Side-chain swaps in an antibody Fv designed against a Shewanella nuclease

A leucine on one strand of the target, a nuclease from Shewanella, offered a binder two things at once: a backbone available for hydrogen bonding and a hydrophobic side chain to cover. Around it lay the rest of the strand, parts of two helices and the C-terminal tail. Variants of an antibody Fv were ranked against this site. Nothing was measured experimentally, and every structure and outcome here came from computational prediction.

Target sequence: MSDAVWYLYMIRCRQGQLYTGITTDIARRFKEHQTGGAKAAKYLKGKGPLKLCYQEQVGNHSAALKREIVVKKLNKNAKLALIQSDAS

Starting Fv: VH: EVQLVQSGAEVKKPGSSVKVSCKASGYTFTSYAISWVRQAPGQGLEWMGEIDPGTNEAYYAQKFQGRVTITADESTSTAYMELSSLRSEDTAVYYCARLLRRNPYVIDYWGQGTLVTVSS VL: NFMLTQPHSVSESPGKTVTISCTRSSGNIGSMSVQWYQQRPGSAPTTVIYRDDERPSGVPDRFSGSIDSSSNSASLTISGLKTEDEADYYCQSIDLSLTSIVFGGGTKLTVL

This is the structural model for those sequences.
Amino acid sequence: MSDAVWYLYMIRCRQGQLYTGITTDIARRFKEHQTGGAKAAKYLKGKGPLKLCYQEQVGNHSAALKREIVVKKLNKNAKLALIQSDAS
Amino acid sequence: EVQLVQSGAEVKKPGSSVKVSCKASGYTFTSYAISWVRQAPGQGLEWMGEIDPGTNEAYYAQKFQGRVTITADESTSTAYMELSSLRSEDTAVYYCARLLRRNPYVIDYWGQGTLVTVSS
Amino acid sequence: NFMLTQPHSVSESPGKTVTISCTRSSGNIGSMSVQWYQQRPGSAPTTVIYRDDERPSGVPDRFSGSIDSSSNSASLTISGLKTEDEADYYCQSIDLSLTSIVFGGGTKLTVL
Repeated sequence: MSDAVWYLYMIRCRQGQLYTGITTDIARRFKEHQTGGAKAAKYLKGKGPLKLCYQEQVGNHSAALKREIVVKKLNKNAKLALIQSDAS
Repeated sequence: EVQLVQSGAEVKKPGSSVKVSCKASGYTFTSYAISWVRQAPGQGLEWMGEIDPGTNEAYYAQKFQGRVTITADESTSTAYMELSSLRSEDTAVYYCARLLRRNPYVIDYWGQGTLVTVSS
Repeated sequence: NFMLTQPHSVSESPGKTVTISCTRSSGNIGSMSVQWYQQRPGSAPTTVIYRDDERPSGVPDRFSGSIDSSSNSASLTISGLKTEDEADYYCQSIDLSLTSIVFGGGTKLTVL
């Protein structure tokens, strides 16, 4: 419990937009976004269907926050390259 | 080159246990999860569980919960699957498979398979 | 939890095109990546499609994947069929809530 592991994830929207987030529970967080209620990110509302297309284990919350900043600053092509690089 | 090399075939009696090894090479072992999949003769693929060697967390299919234990040894880059209380219907080829790190639950490489035969 | 349903068998002549379907029983097929595996007799499976429609290095471009949200299904299409394509084919998706991999029942492709 005290050693929660944080993940970074990306969601692809209907029109191809990429949203970046962090969480300790990807399944719960993705379902919250899909549902579109108060817990869903404002950016994602109305942009479904949503696809979970990327996940990365980061570590503690501080590391995840730092990683989120780095990934959010990437342009779309760089985010796509990150998603595709996993096959190597 | 990514390789997953599994231990050899085994013949087991009902009620015993089997432990299959899967030695990984050609990549950073702790960066990719290892999944275990079995296939009974003439049947389809059946997921058993997986381990993330980076966190040492294992996840199991409900059907195998309580009978399967999946472990990893970073020092030898080897994953293990142990199935206990063997029955004849556990006769199958057991595969290890590597999951992509950054794409949820995508398999990119398979081991060669290990035949486990359970007979009296 | 959901099932992935595939036809038990399909057959087609060399040089022709075959499509193998994979229908998800509940939830949205498009919410998680779909993979396809080829298994020749006596061999381990190999990945021929991942992330719905992408081919690993070494897989011929006559193999393609697609998603149809309206039928809640994925498809593997093999054009220019060759006798070496005769194999069992499995689709695979993910039940994220159970942290589990789900395989389809498999399709035996016969090339006649």

Binder residues carry the prefix H: for the heavy chain or L: for the light chain, and target residues have none. Numbering is sequential along each chain and follows no antibody scheme.

In the starting model, that leucine, L52, formed a backbone hydrogen bond with L:S31 and lay against L:M32 and L:L96. Next to it, K51 made a salt bridge with L:D52. CDR-H3 met the strand farther along, at Y54 and Q55, and also reached I83 and D86 near the C-terminus. Each trial was compared with the parent sequence, meaning the best design up to that point.

1. L:S31W made the predicted affinity much lower. In the parent sequence, this CDR-L1 serine rested against F30 while its backbone paired with that of L52. With tryptophan, the Fv could not be placed reliably on the target, so there were no new contacts to interpret. Backbone pairing requires two chains to come close, and the large indole ring probably did not fit in the space that remained.

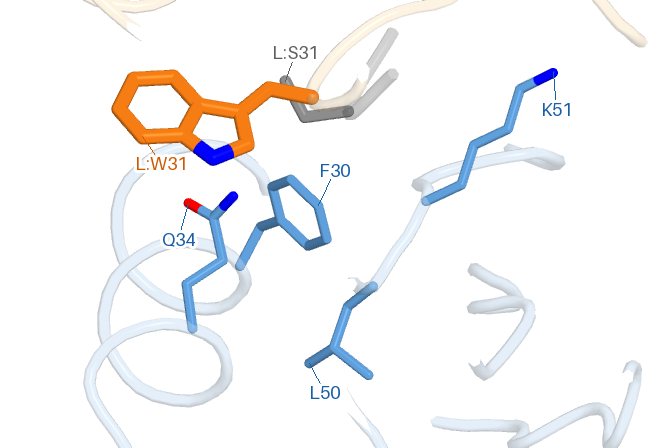
L:S31W is laid onto the parent pose near F30, Q34, L50 and K51, with the old side chain in gray, the new one in orange and target residues in blue. In every panel, a dashed line is a polar contact in that particular model; the text counts only contacts that most of the models share.

2. With L:S33E, the design ranked far worse. The serine, also in CDR-L1, had only grazed K51, and the variant gave no dependable model of the complex. A glutamate near a lysine might seem attractive, but K51 already had a partner in L:D52. Another, longer acidic side chain may have crowded that pair or been buried without compensation. Serine stayed.

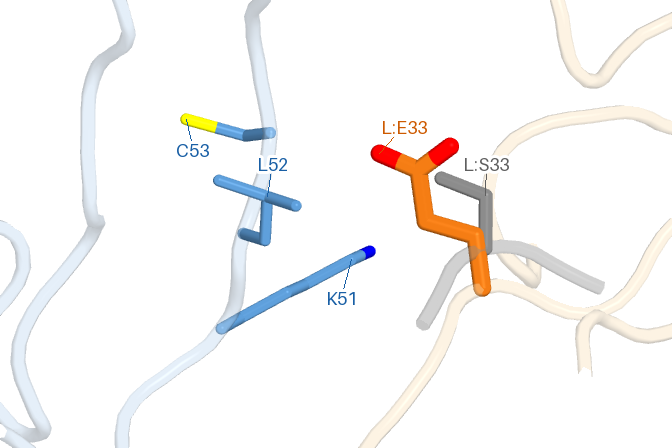
L:S33E is overlaid on the parent pose beside target residues K51, L52 and C53.

3. The framework swap L:Y50V raised the predicted affinity and was carried forward. Tyrosine had leaned on A87 in the target's tail, whereas valine made no consistent contact with the target. The backbone hydrogen bonds from H:R101 and H:R102 to D86 also disappeared, as did the packing of H:R102 against D86. These losses do not explain the improvement, although the smaller side chain may have left the tail more room to settle.

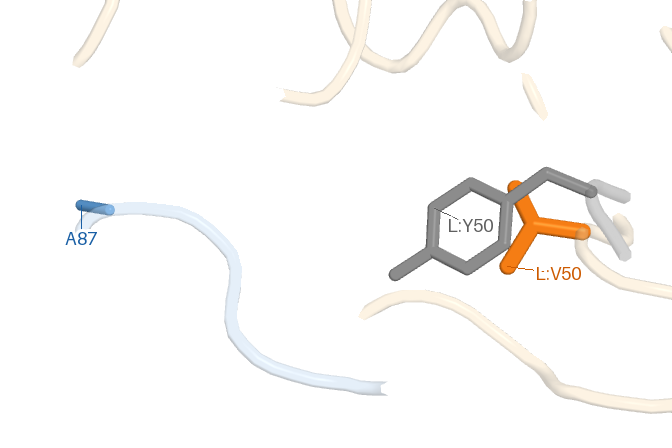
L:Y50V is shown next to target residue A87.

4. Computed binding went down sharply with H:R101S. In the new parent sequence, this CDR-H3 arginine only brushed D86 and A87, yet serine left the position of the Fv uncertain. Such light contact does not account for so large an effect. The arginine may have supplied a favorable charge near the acidic tail, or helped to hold its own loop in shape.

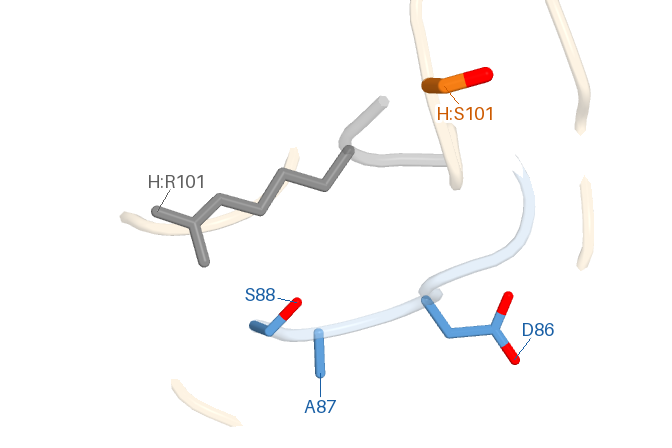
H:R101S is superimposed on the parent pose near target residues D86, A87 and S88.

5. The double swap L:S31E/L:L96V was predicted to destabilize the complex severely. L:S31 had contacted F30 and the backbone of L52, while L:L96 in CDR-L3 had covered the hydrophobic patch of I26, A27 and L52. No trustworthy arrangement emerged for the variant. Glutamate may have brought a charge too close to a nonpolar surface, and valine may have been too short to span the patch. Because the swaps came together, the loss could not be assigned to either one.

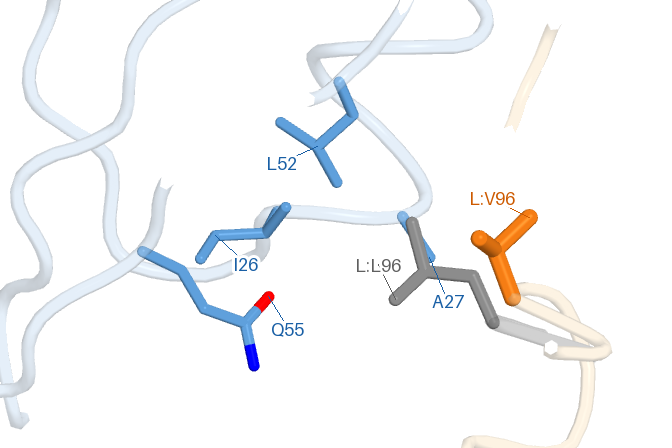
The L:L96V swap of this pair is laid onto the parent pose with target residues I26, A27, L52 and Q55.

6. L:R51H was expected to give a much weaker binder. In the starting design, this CDR-L2 arginine had hydrogen-bonded to the backbone of I83 and lain against Q84, but in the parent sequence it only skimmed K51, I83 and Q84. The histidine variant had no well-defined binding mode. Histidine is shorter and mostly uncharged, so it plausibly lacked the reach and charge that suit the exposed carbonyl groups at the end of a helix.

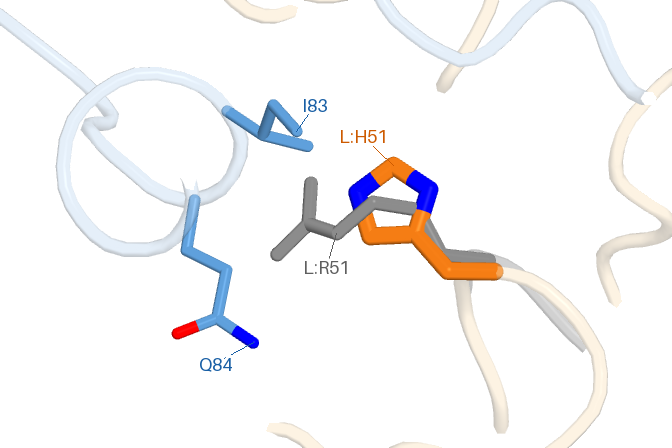
L:R51H is overlaid on the parent pose beside target residues I83 and Q84.

7. H:R101L ranked far worse than the parent sequence. The arginine's glancing contacts with D86 and A87 gave way to a complex that could not be modelled with confidence. Leucine preserves much of arginine's nonpolar bulk, which serine had removed, so bulk alone was apparently not what this position needed.

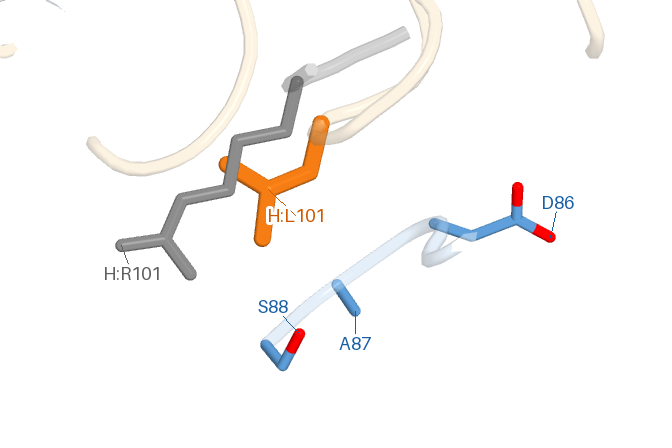
H:R101L is placed on the parent pose with target residues D86, A87 and S88.

8. For H:R101N, the predicted affinity was much lower. Asparagine can donate and accept hydrogen bonds, but it yielded no settled placement against the tail, where arginine had lightly met D86 and A87. Small, hydrophobic and amide side chains had now all fared poorly here. Each lacked both the length and the positive charge of arginine, which suggested that one or both mattered. Arginine was retained.

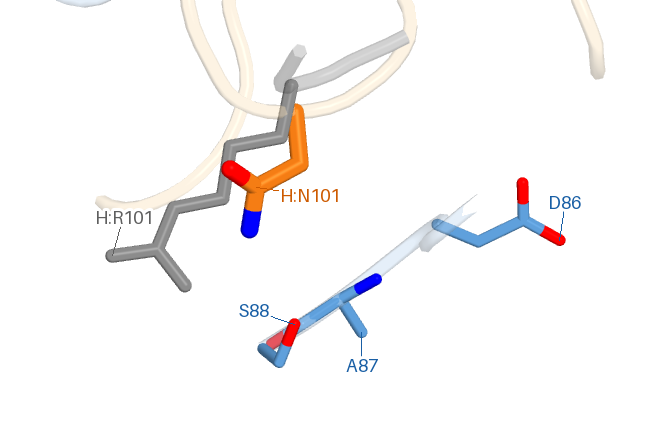
H:R101N is laid onto the parent pose alongside target residues D86, A87 and S88.

9. Computed binding went up with L:G30V, and the swap entered the parent sequence. The CDR-L1 glycine had made only marginal contact with L50 and K51. Valine packed against P49, in the loop leading into the target strand. A proline ring presents a small nonpolar surface, and covering it with a compact hydrophobic side chain was the likely source of the gain.

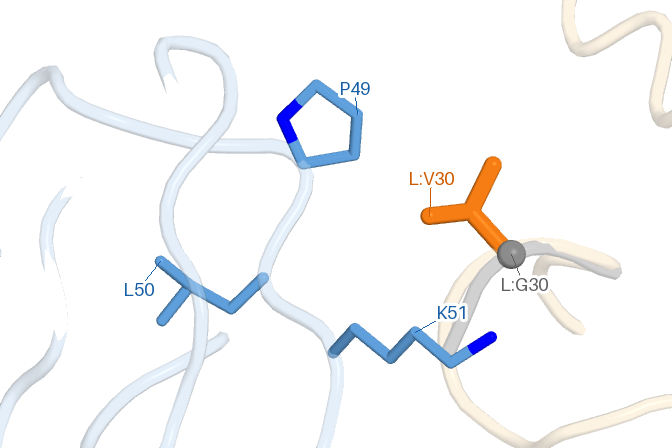
L:G30V is shown with target residues P49, L50 and K51.

10. H:P104Y was predicted to destabilize the complex greatly. The CDR-H3 proline had sat against Q55, but tyrosine found no lasting contact with the target, and the Fv shifted its position. Proline is compact and restricts the backbone, so the swap may have both loosened the loop and introduced a ring too large to lie beside the strand.

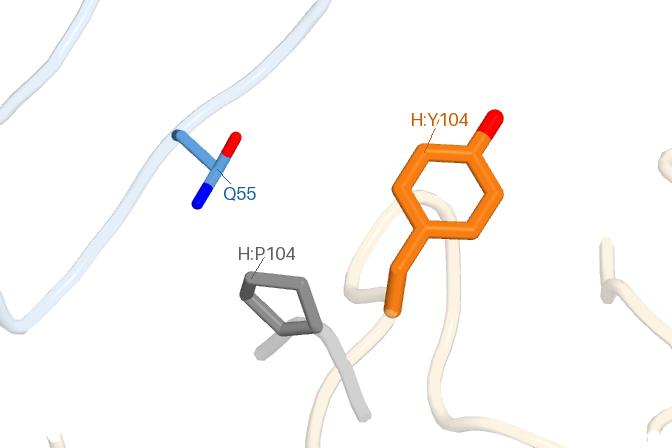
H:P104Y is shown near target residue Q55.

11. The variant carrying L:V30L ranked far worse. Leucine contacted P49 as valine had, and H:Y32 even gained a hydrogen bond to the backbone of A87, so the contacts did not explain the drop. Valine had now outranked both a smaller and a larger residue. Its size, or its branching close to the backbone, may have suited CDR-L1 in a way that hydrophobicity alone could not supply.

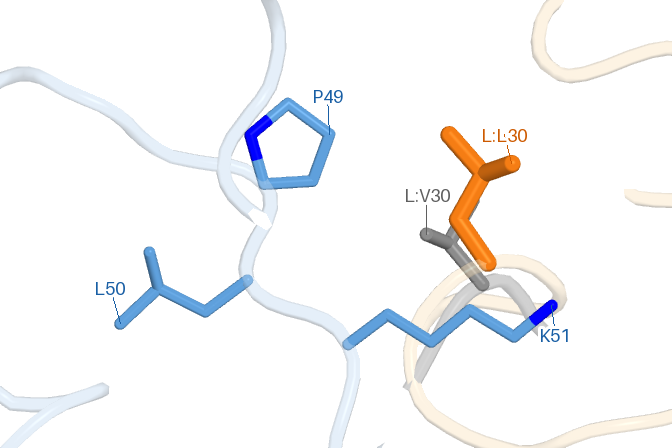
L:V30L is shown beside target residues P49, L50 and K51.

12. With L:E54P, computed binding fell steeply. The CDR-L2 glutamate had formed a hydrogen bond with Q84, and the proline variant could not be positioned with any certainty. Proline removes that side-chain bond, but it also removes a backbone NH and limits the angles the chain can adopt. This trial alone could not separate a lost contact from a distorted loop.

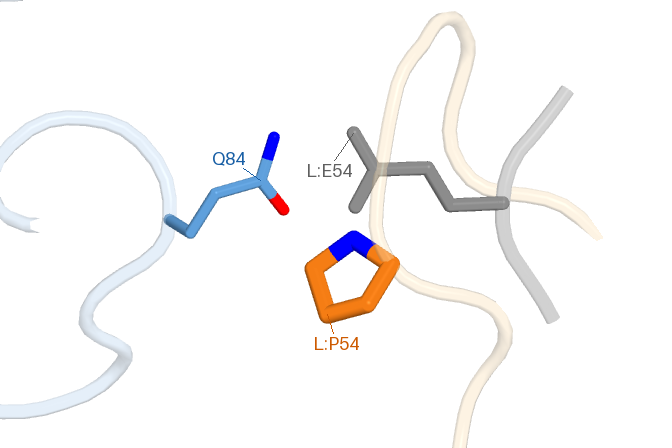
L:E54P is superimposed on the parent pose next to target residue Q84.

13. L:T99R was expected to make a stronger binder and was kept. Neither threonine nor arginine at this CDR-L3 position touched the target consistently. The new contact appeared on the other chain, where H:Y32 came to rest against S88. Any benefit was therefore probably indirect, perhaps through loop shape or overall charge, and the contacts did not establish its cause.

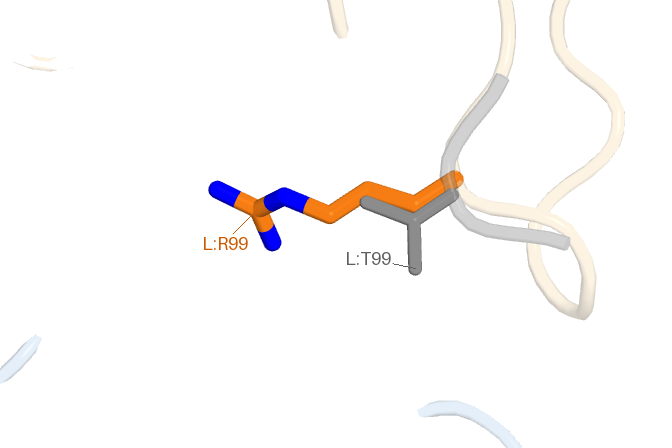
L:T99R is shown with no target residue close enough to be drawn.

14. H:Y32P/L:E54S was predicted to stabilize the complex, and both swaps were carried forward. The CDR-H1 tyrosine had hydrogen-bonded to the backbone of D86, A87 and S88 and packed against S88, whereas proline only grazed S88. L:S54 gave up the glutamate's bond to Q84 and made no regular contact in its place. The gains came in CDR-H3. The backbone of H:R101 bonded to Q55, and H:R102 recovered the backbone pairing with Q55 seen in the starting design. H:R102 also packed against E56 and no longer lay near the like charge of R67. Giving up peripheral contacts may have let the loop sit better along the strand, although neither swap could be credited alone. The bond from L:E54 to Q84 was dispensable in this setting, which made backbone distortion the likelier reading of trial 12.

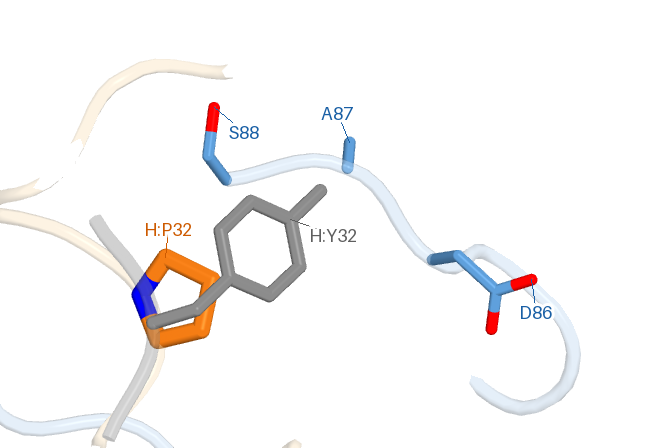
The H:Y32P swap of this pair is shown with target residues D86, A87 and S88.

15. Predicted affinity was far lower with H:R102D. The arginine had lain across Y54 and E56 while its backbone paired with Q55, and the aspartate variant produced no credible complex. Aspartate could in principle make the same backbone bond, so the side chain was the probable cause. It offers little surface to an aromatic ring, and it would put a negative charge near E56 and D86.

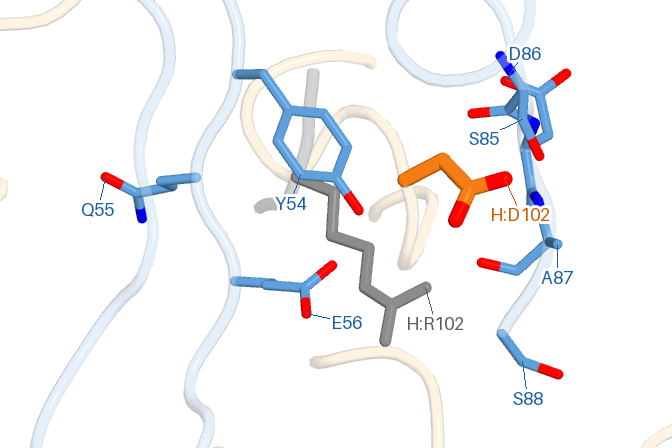
H:R102D is laid onto the parent pose near target residues Y54, Q55 and E56 and the tail from S85 to S88.

The best design overall was the one from trial 14, which combined H:Y32P with L:G30V/L:Y50V/L:E54S/L:T99R. It ranked far better than the starting Fv, and its interface was predicted with confidence.

Final Fv: VH: EVQLVQSGAEVKKPGSSVKVSCKASGYTFTSPAISWVRQAPGQGLEWMGEIDPGTNEAYYAQKFQGRVTITADESTSTAYMELSSLRSEDTAVYYCARLLRRNPYVIDYWGQGTLVTVSS VL: NFMLTQPHSVSESPGKTVTISCTRSSGNIVSMSVQWYQQRPGSAPTTVIVRDDSRPSGVPDRFSGSIDSSSNSASLTISGLKTEDEADYYCQSIDLSLRSIVFGGGTKLTVL

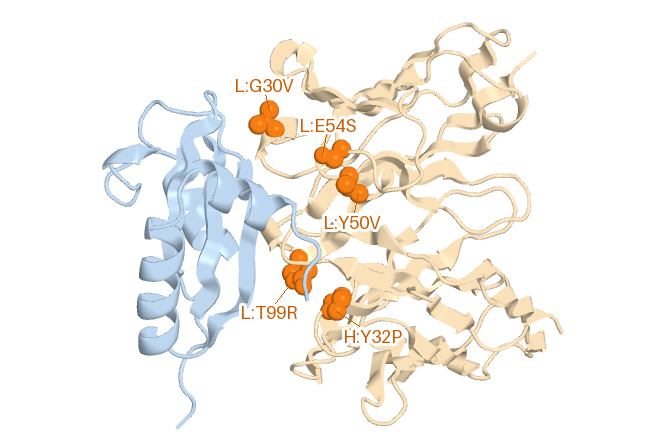
The whole final complex is shown with the target in pale blue, the binder in pale orange and the side chains that differ from the start as orange spheres.

Taken together, the predictions favored a binder that followed the target strand from K51 to E56 and held it through backbone hydrogen bonds, with L:S31 at L52 and H:R101 and H:R102 at Q55. On the light-chain side, the preferred residues were a small serine at L:31 beside F30 and a compact valine at L:30 against P49. The hydrophobic L:M32 and L:L96 covered L52, with L:L96 also reaching A27 and F30. The acidic L:D52 paired with K51, and the long, basic L:R51 lay against Q84. On the heavy-chain side, the models favored arginine at both H:101 and H:102, and proline at H:104 against L52, C53 and Q55. H:L100 at D86, H:N103 at S85 and H:Y105 at Q55 added further contacts, although these positions, like L:M32 and L:D52, were never varied.

The predictions disfavored large aromatic rings at L:31 and H:104, leucine at L:30, acidic side chains at L:33 and H:102, proline at L:54, and every tested replacement of H:R101 or L:R51. Some contacts with Q84 and the tail could be surrendered, since better-ranked designs carried valine at L:50 and the pairing of proline at H:32 with serine at L:54. Arginine at L:99 was also favored, for no evident reason at the interface. For this target, the models pointed toward preserving the close fit along the strand and the positive charge of CDR-H3 before seeking more contact with the tail.